# Nanobody design against a Bacillales response regulator receiver domain

A tyrosine marks this site on the target, a response regulator receiver domain-containing protein from Bacillales. It shares a helical surface with leucine and methionine side chains, next to an exposed strand. All structures and outcomes here are computed, with none measured experimentally.

Target sequence: MEKIKVMLVDDNRELLDLMEEYFEDQSDLEVVGKAYNGNECIDFLNETIPDVLVLDIIMPHMDGLAVLSKIKENSKTKSVQVIMLTAFGQEDVTKKAVDLGASYFILKVSVK

Starting nanobody: QVQLQESGGGLVQPGGSLRLSCAASGFTSSNYAVGWFRQAPGKEREFVAASRWSGGSTNYADSVKGRFTISTDNAKNTVYLQMNSLNSGDTAVYYCAAGAYLPSDDYGFILFQYWGQGTQVTVSS

Here is the predicted structure of the unmutated complex.
């Protein structure tokens, strides 16, 4: 059975490393790429189409809403399931992500 | 499928106490964390407390430290929030939440993806 291909996008490198380790422990998932900003994400998508994209909503330069919009406008990527990573204080941008076609939302919280 | 249902909200006088419960089911395995959030009218939802489902590590918002205690009872599939010394600033809808705990050396991340429907707590003089 083919594994679900997951791409991870967040400017927090430590979080992406932890998420990669977590997802790789799942027998039915494979992390096929990591990107640290929207431009890197779009460049990756030009070469490889994942099944699921886990996408941070706020990133420098090209943010997650801009990436989501580009993904849903492109016939090659519009079927990719996009899970948005949100943080506190992002409810307005979260509503915009729903309108743009995000599939699911996860609130990320740093704890000590 | 994880399901969360809060209970125990109500009206309480300033200085009083209240214990919220959250029935949790559907955890399959691995490192889950559970937590409590609240949302007052016209304000953004805010973090209150979190704990690993297995127990141990806990975290609290500064505004509730020393007054609130999160705990879990895995045998009853329940997470609790004990709230003491309540004041009007604690009035809110309280939400139970759960998700993956991603540990690191001195800290971690919680990816909260499951949410309850909320229970109202009102502190009125």
């Amino acid at each position: 059975m083919e594994k679900i291909k997951v791409m991870l996008v967040d400017d927090n490198r430590e979080l992406l490393d932890l998420m990669e380790e977590y997802f790789e422990d799942q027998s039915d998932l494979e992390v096929v790429g990591k990107a640290y900003n929207g431009n890197e994400c779009i460049d990756f998508l030009n070469e490889t189409i994942p099944d699921v994209l886990v996408l941070d909503i706020i990133m420098p330069h090209m943010d997650g809403l801009a990436v989501l919009s580009k993904i849903k406008e492109n016939s090659k990527t519009k079927s990719v399931q996009v899970i948005m990573l949100t943080a506190f204080g992002q409810e307005d941008v979260t509503k915009k992500a729903v309108d743009l076609g995000a599939s699911y939302f996860i609130l990320k919280v740093s704890v000590k | 499928q994880v399901q969360l249902q809060e209970s125990g909200g109500g009206l309480v006088q300033p200085g009083g106490s209240l214990r919220l419960s959250c029935a949790a089911s559907g955890f399959t395995s691995s490192n889950y964390a559970v937590g409590w959030f609240r949302q007052a009218p016209g304000k953004e939802r805010e973090f209150v407390a979190a704990s690993r489902w297995s127990g141990g590590s806990t975290n609290y918002a500064d505004s509730v430290k020393g007054r609130f205690t999160i705990s879990t009872d895995n045998a009853k599939n329940t997470v609790y929030l004990q709230m003491n010394s309540l004041n009007s600033g604690d009035t809110a809808v309280y939400y139970c939440a759960a998700g993956a705990y991603l540990p690191s050396d001195d800290y971690g991340f919680i990816l909260f993806q499951y949410w309850g429907q909320g229970t109202q707590v009102t502190v009125s003089s």

Numbering runs sequentially along each chain, without an antibody scheme. Initially, the binder's CDR3 pairs backbone to backbone with target L107, V109 and V111 and reaches across to the helix bearing Y22. Each step makes replacements in the binder and is compared with the parent sequence, the best design so far.

## Y101L/S104M

Predicted affinity is far lower with Y101L/S104M. In the parent's CDR3, Y101 only grazes target V111, while S104 hydrogen-bonds to target E14. Methionine cannot supply that hydroxyl, but the variant has no reliable pose and either replacement could be responsible.

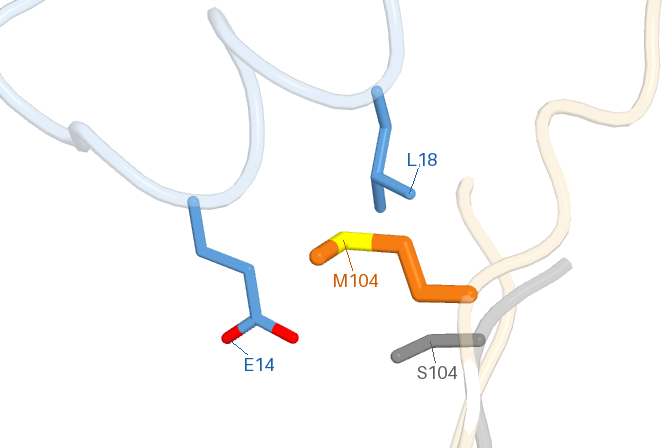
S104M overlaid on the parent's pose near target E14 and L18, with the old side chain gray, the new one orange and target residues blue. These views use one predicted model apiece and draw its polar contacts as dashes; some don't hold up in repeat predictions, and the text doesn't count them.

## Y107E

Y107E ranks better and becomes the parent. This CDR3 position gives up a hydrogen bond to target E14 and instead rests against target S110, hydrogen-bonding to it. A carboxylate is a good acceptor for a serine hydroxyl, which may explain the gain.

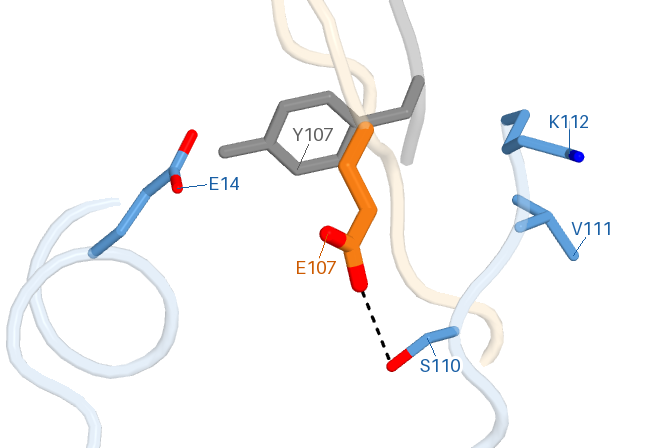
Y107E with target E14, S110, V111 and K112.

## L102I

The calculation strongly disfavors L102I. Both isomers contact target L18, M19 and Y22, and the only loss is binder S104's packing against target L18. The contacts hardly explain so large a drop, though branching next to the backbone may fit this CDR3 position poorly.

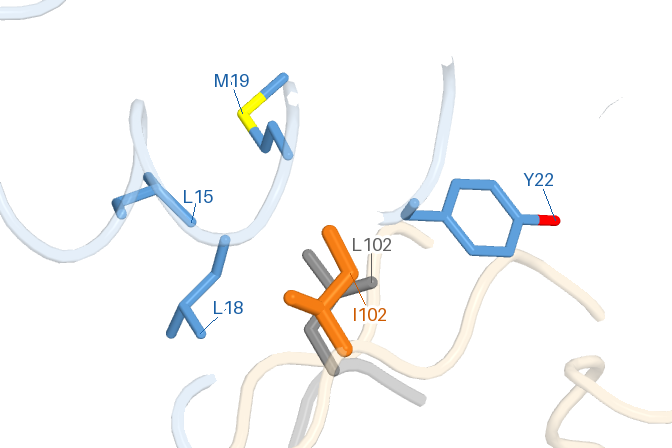
L102I with target L15, L18, M19 and Y22.

## L102F/S104T

L102F/S104T is predicted to be beneficial, and both replacements are carried forward. Binder F102 keeps the leucine's contacts and adds target L15, plausibly covering the hydrophobic patch more fully. Binder T104 lies against target E14 and L15, replacing serine's hydrogen bond to E14 and contact with L18.

Nearby, binder D105 gains packing and a backbone hydrogen bond with target E14, despite their like charges, while binder F109 leaves target L18. Neither replacement can be credited alone.

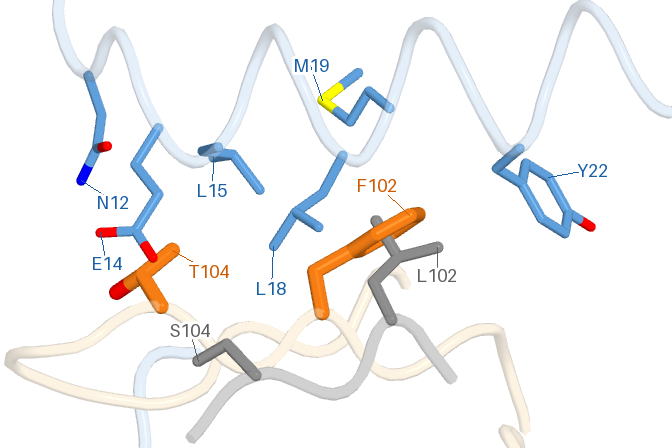
L102F/S104T with target N12, E14, L15, L18, M19 and Y22.

## F102Y/G108Y

F102Y/G108Y ranks far lower. Binder Y102 touches the same four residues as phenylalanine but brings a hydroxyl into a largely nonpolar patch. Binder Y108 keeps glycine's backbone bond to target V111 and also leans on that valine, which binder I110 no longer contacts. The cost could come from the hydroxyl or from crowding at the strand.

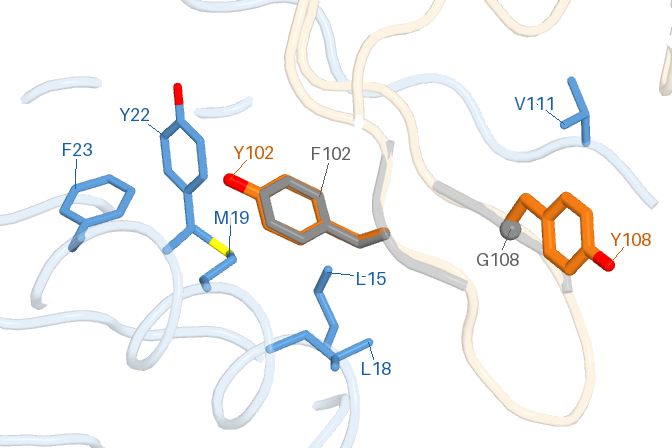
F102Y/G108Y with target L15, L18, M19, Y22, F23 and V111.

## Y32F/T104E

With Y32F/T104E, predicted affinity is much lower. In CDR1, F32 makes fuller contact with target Y22 than the tyrosine did. Binder E104 trades packing on target E14 and L15 for a hydrogen bond to target N12, placing its charge near E14. Binder D105 also loses its backbone bond to E14. Repulsion is a plausible cause, although Y32F may contribute.

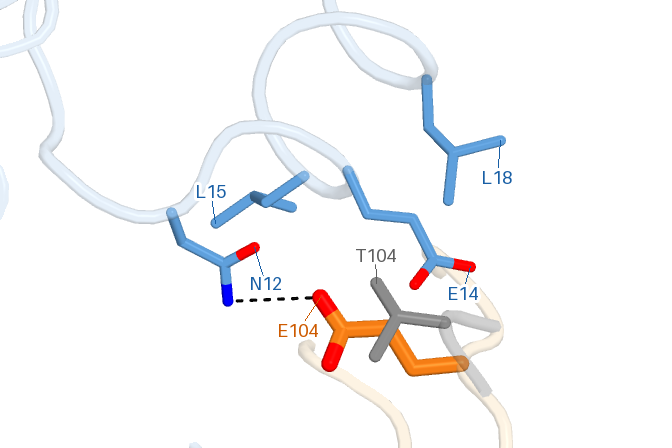
T104E with target N12, E14, L15 and L18.

## F102I/G108Y

F102I/G108Y is predicted to be strongly deleterious. Binder I102 retains target L15, L18 and M19 but loses Y22, and binder Y108 again takes over I110's contact with target V111. Isoleucine already fared badly at 102 on its own, so this says little about G108Y.

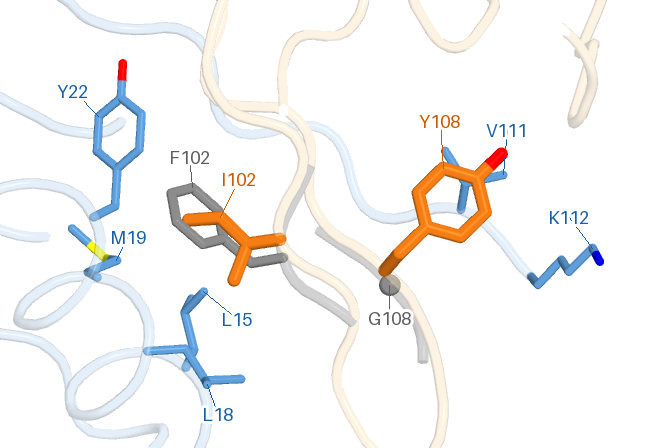
F102I/G108Y with target L15, L18, M19, Y22, V111 and K112.

## D105E

D105E ranks about level with the parent, which is retained. The longer CDR3 acid stops packing against target E14 but keeps both the backbone hydrogen bond and the nearby like charge. A bond made through the backbone can reasonably tolerate this change in side-chain length.

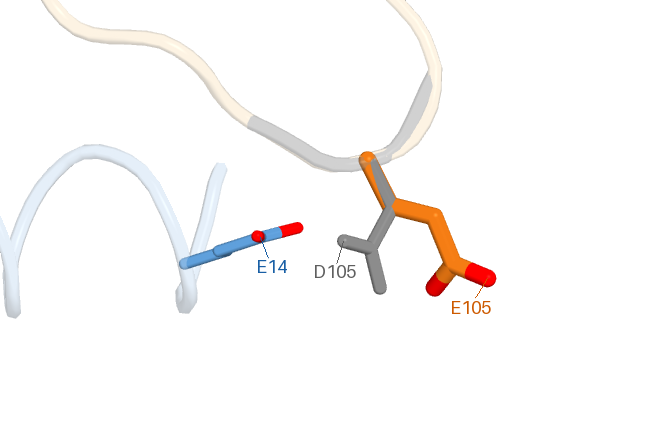
D105E beside target E14.

## N59W/D105E/F112Y

The calculation favors N59W/D105E/F112Y, which becomes the parent. In CDR2, W59 keeps asparagine's contact with target V111 and adds packing and a backbone-directed hydrogen bond at target K112. Binder E107 now rests against that lysine too.

In CDR3, Y112 preserves the backbone bond to target L107 and extends its packing from V109 to L107. Binder E105 behaves as in the previous step. Since D105E was neutral alone, the gain probably comes from one or both larger aromatics.

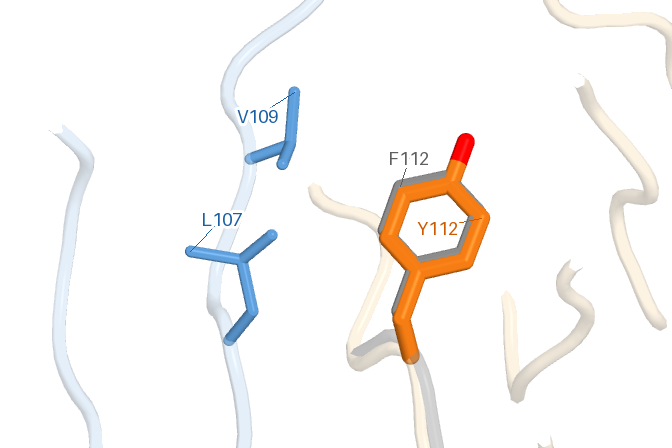
F112Y with target L107 and V109.

## T104Y/Y112H

T104Y/Y112H ranks much worse. No dependable pose emerges, so explanations rest on the parent. Tyrosine may be too bulky where binder T104 meets target E14 and L15, and histidine is a more polar partner for target L107 and V109.

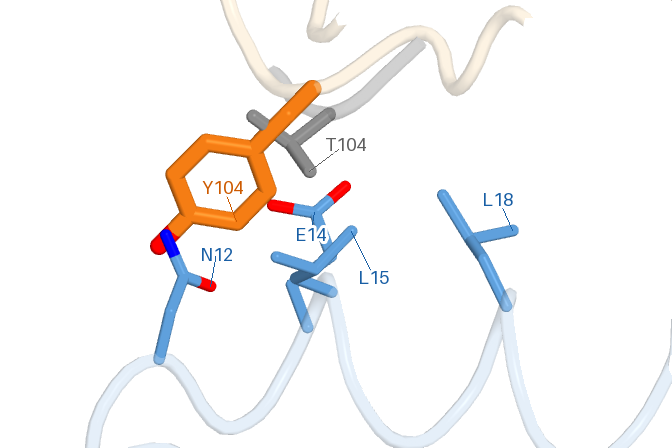
T104Y overlaid on the parent's pose, with target N12, E14, L15 and L18.

## T104N/F109G

Predicted affinity is sharply lower for T104N/F109G. Binder F109 spans helix and strand in the parent, touching target L15, K108 and S110. Glycine removes that ring and may loosen the loop, while asparagine removes binder T104's methyl group. The variant's placement is uncertain, and the two effects cannot be separated.

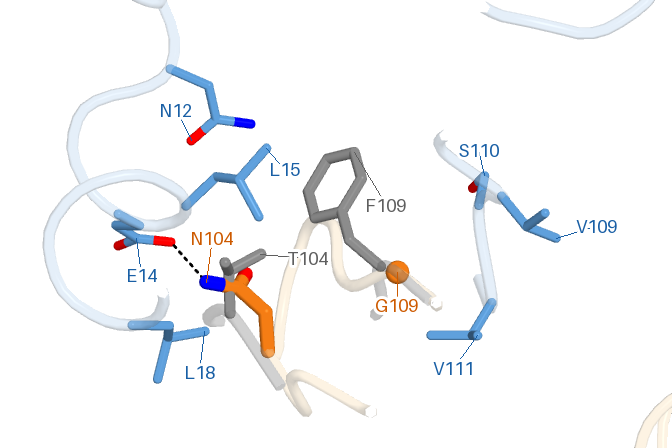
T104N/F109G with target N12, E14, L15, L18, V109, S110 and V111.

## Y112L

Y112L is predicted to be neutral and is not carried forward. Leucine makes the same backbone bond to target L107 and packs against L107 and V109, suggesting that an aromatic ring is optional here. In the binder's framework, R45 gains contact with target F88 while F37 loses target L107.

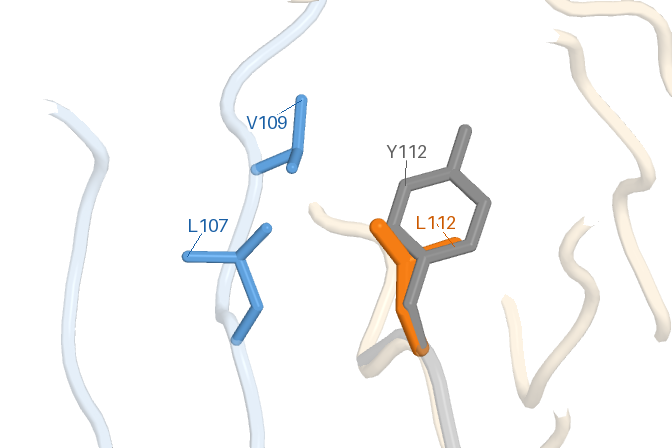
Y112L with target L107 and V109.

## I110V

I110V leaves the ranking essentially unchanged, and the parent stays. The shorter CDR3 side chain no longer reaches target V111, and binder W59 loses its hydrogen bond to target K112. Backbone pairing with target V109 survives, perhaps because valine suits a strand as well as isoleucine does.

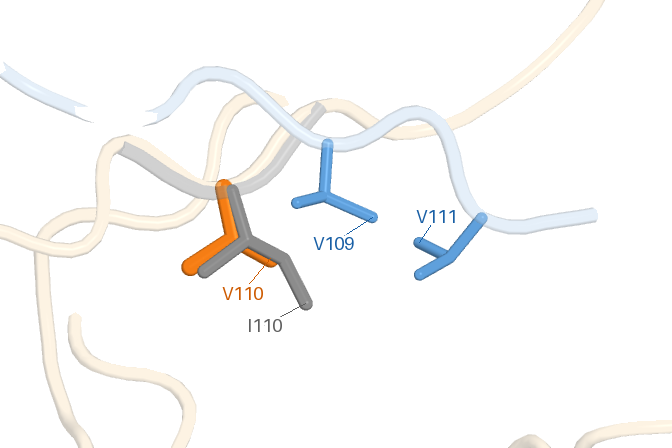
I110V with target V109 and V111.

## F102T/T104D

F102T/T104D is heavily disfavored by the calculation. The model cannot place this variant reliably. Threonine would leave much of the patch under binder F102 uncovered, and aspartate at binder 104 would put another acid near target E14. Either could account for the drop.

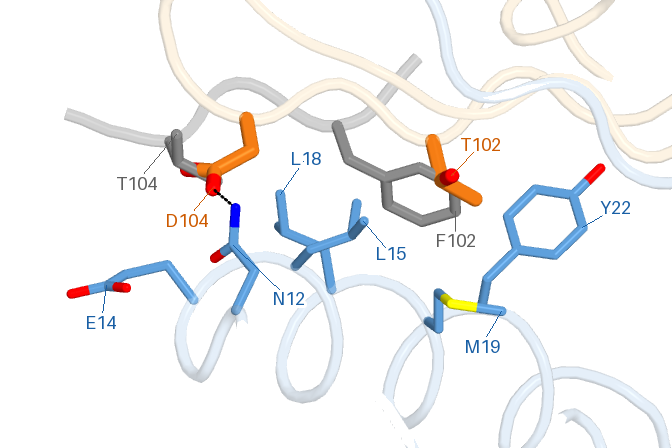
F102T/T104D with target N12, E14, L15, L18, M19 and Y22.

## W59N/I110T/L111R

W59N/I110T/L111R ranks far lower than the parent. No trustworthy pose is available. In the parent, binder L111 sits against target M19 and K108, where arginine would bring a positive charge to a methionine and a lysine. The other replacements shrink the binder's nonpolar surface at target V111 and K112, so the blame may be shared.

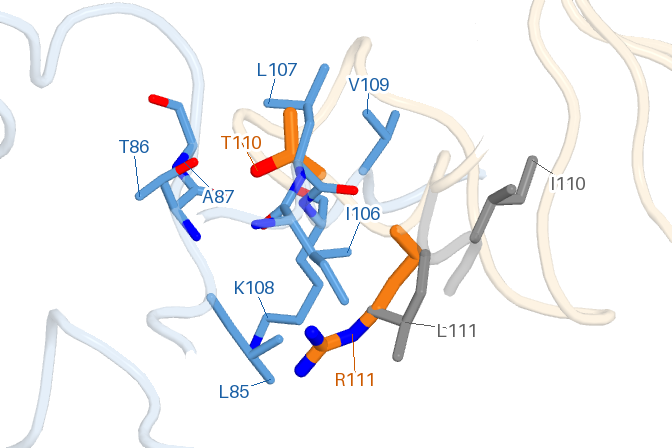
I110T/L111R overlaid on the parent's pose, with target L85, T86, A87, I106, L107, K108 and V109.

## F102I/P103F

The pair F102I/P103F is predicted to be highly deleterious. Its binding geometry is unresolved. Binder P103 only brushes target E14 and L18 in the parent and may help shape CDR3, but isoleucine at 102 could explain the result by itself.

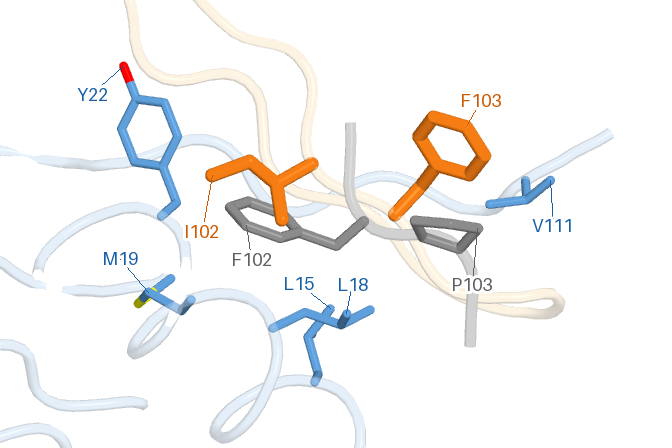
F102I/P103F with target L15, L18, M19, Y22 and V111.

## W59N/E107Y/Y112F

Restoring three starting residues, W59N/E107Y/Y112F, ranks worse. Binder N59 keeps target V111 but loses both interactions with target K112. Binder Y107 lies against target S110 and K112 without glutamate's hydrogen bond to S110. Binder F112 retains the tyrosine's contacts, which suggests that positions 59 and 107 matter more.

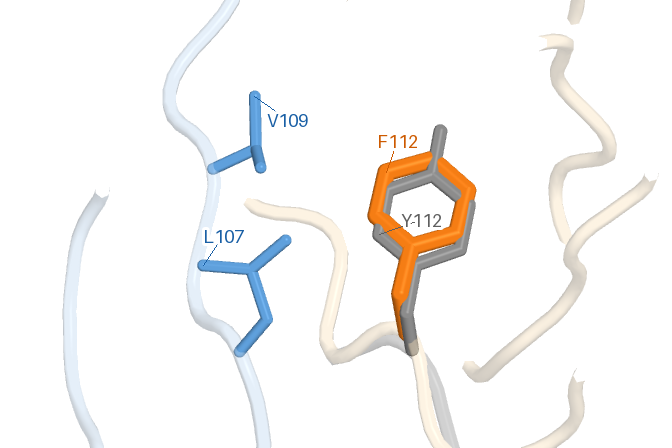
Y112F with target L107 and V109.

## The resulting design

The best design overall carries N59W/L102F/S104T/D105E/Y107E/F112Y. It ranks far higher than the start, and its interface is predicted with confidence.

Final sequence: QVQLQESGGGLVQPGGSLRLSCAASGFTSSNYAVGWFRQAPGKEREFVAASRWSGGSTWYADSVKGRFTISTDNAKNTVYLQMNSLNSGDTAVYYCAAGAYFPTEDEGFILYQYWGQGTQVTVSS

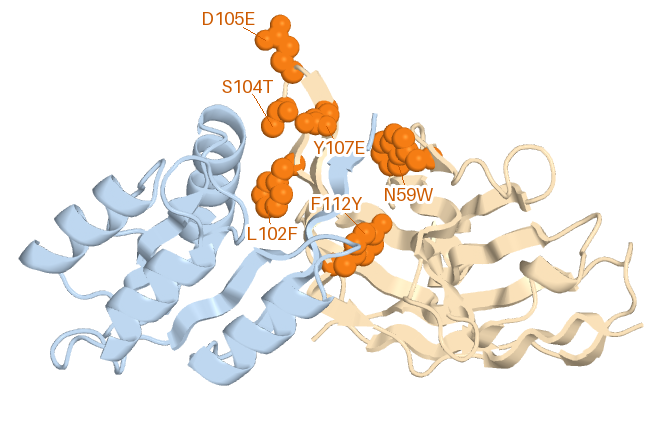
The final complex, with the target pale blue, the binder pale orange and side chains that differ from the start as orange spheres.

## What this target wants

The predictions favor a CDR3 that pairs with the target's strand while covering the neighboring helix. Binder positions 108, 110 and 112 bond through their backbones to target V111, V109 and L107. Isoleucine or valine serves at 110, and tyrosine or leucine at 112. Binder F109 and L111 provide nonpolar bulk between strand and helix, while framework F37, F47 and W115 cover target F88 and L107.

On the helix, the favored pairing is phenylalanine at binder 102, against target L15, L18, M19 and Y22, with a small hydroxyl-bearing residue at 104. Either acid is tolerated at binder 105. At the strand's end, the calculation prefers glutamate at binder 107 for target S110, and probably tryptophan at 59 for target V111 and K112.

The clearest replacement to avoid is isoleucine at binder 102. Other warnings come only from combined replacements: hydroxyl-bearing residues at 102, bulky or acidic ones at 104, tyrosine at 108, glycine at 109 and arginine at 111.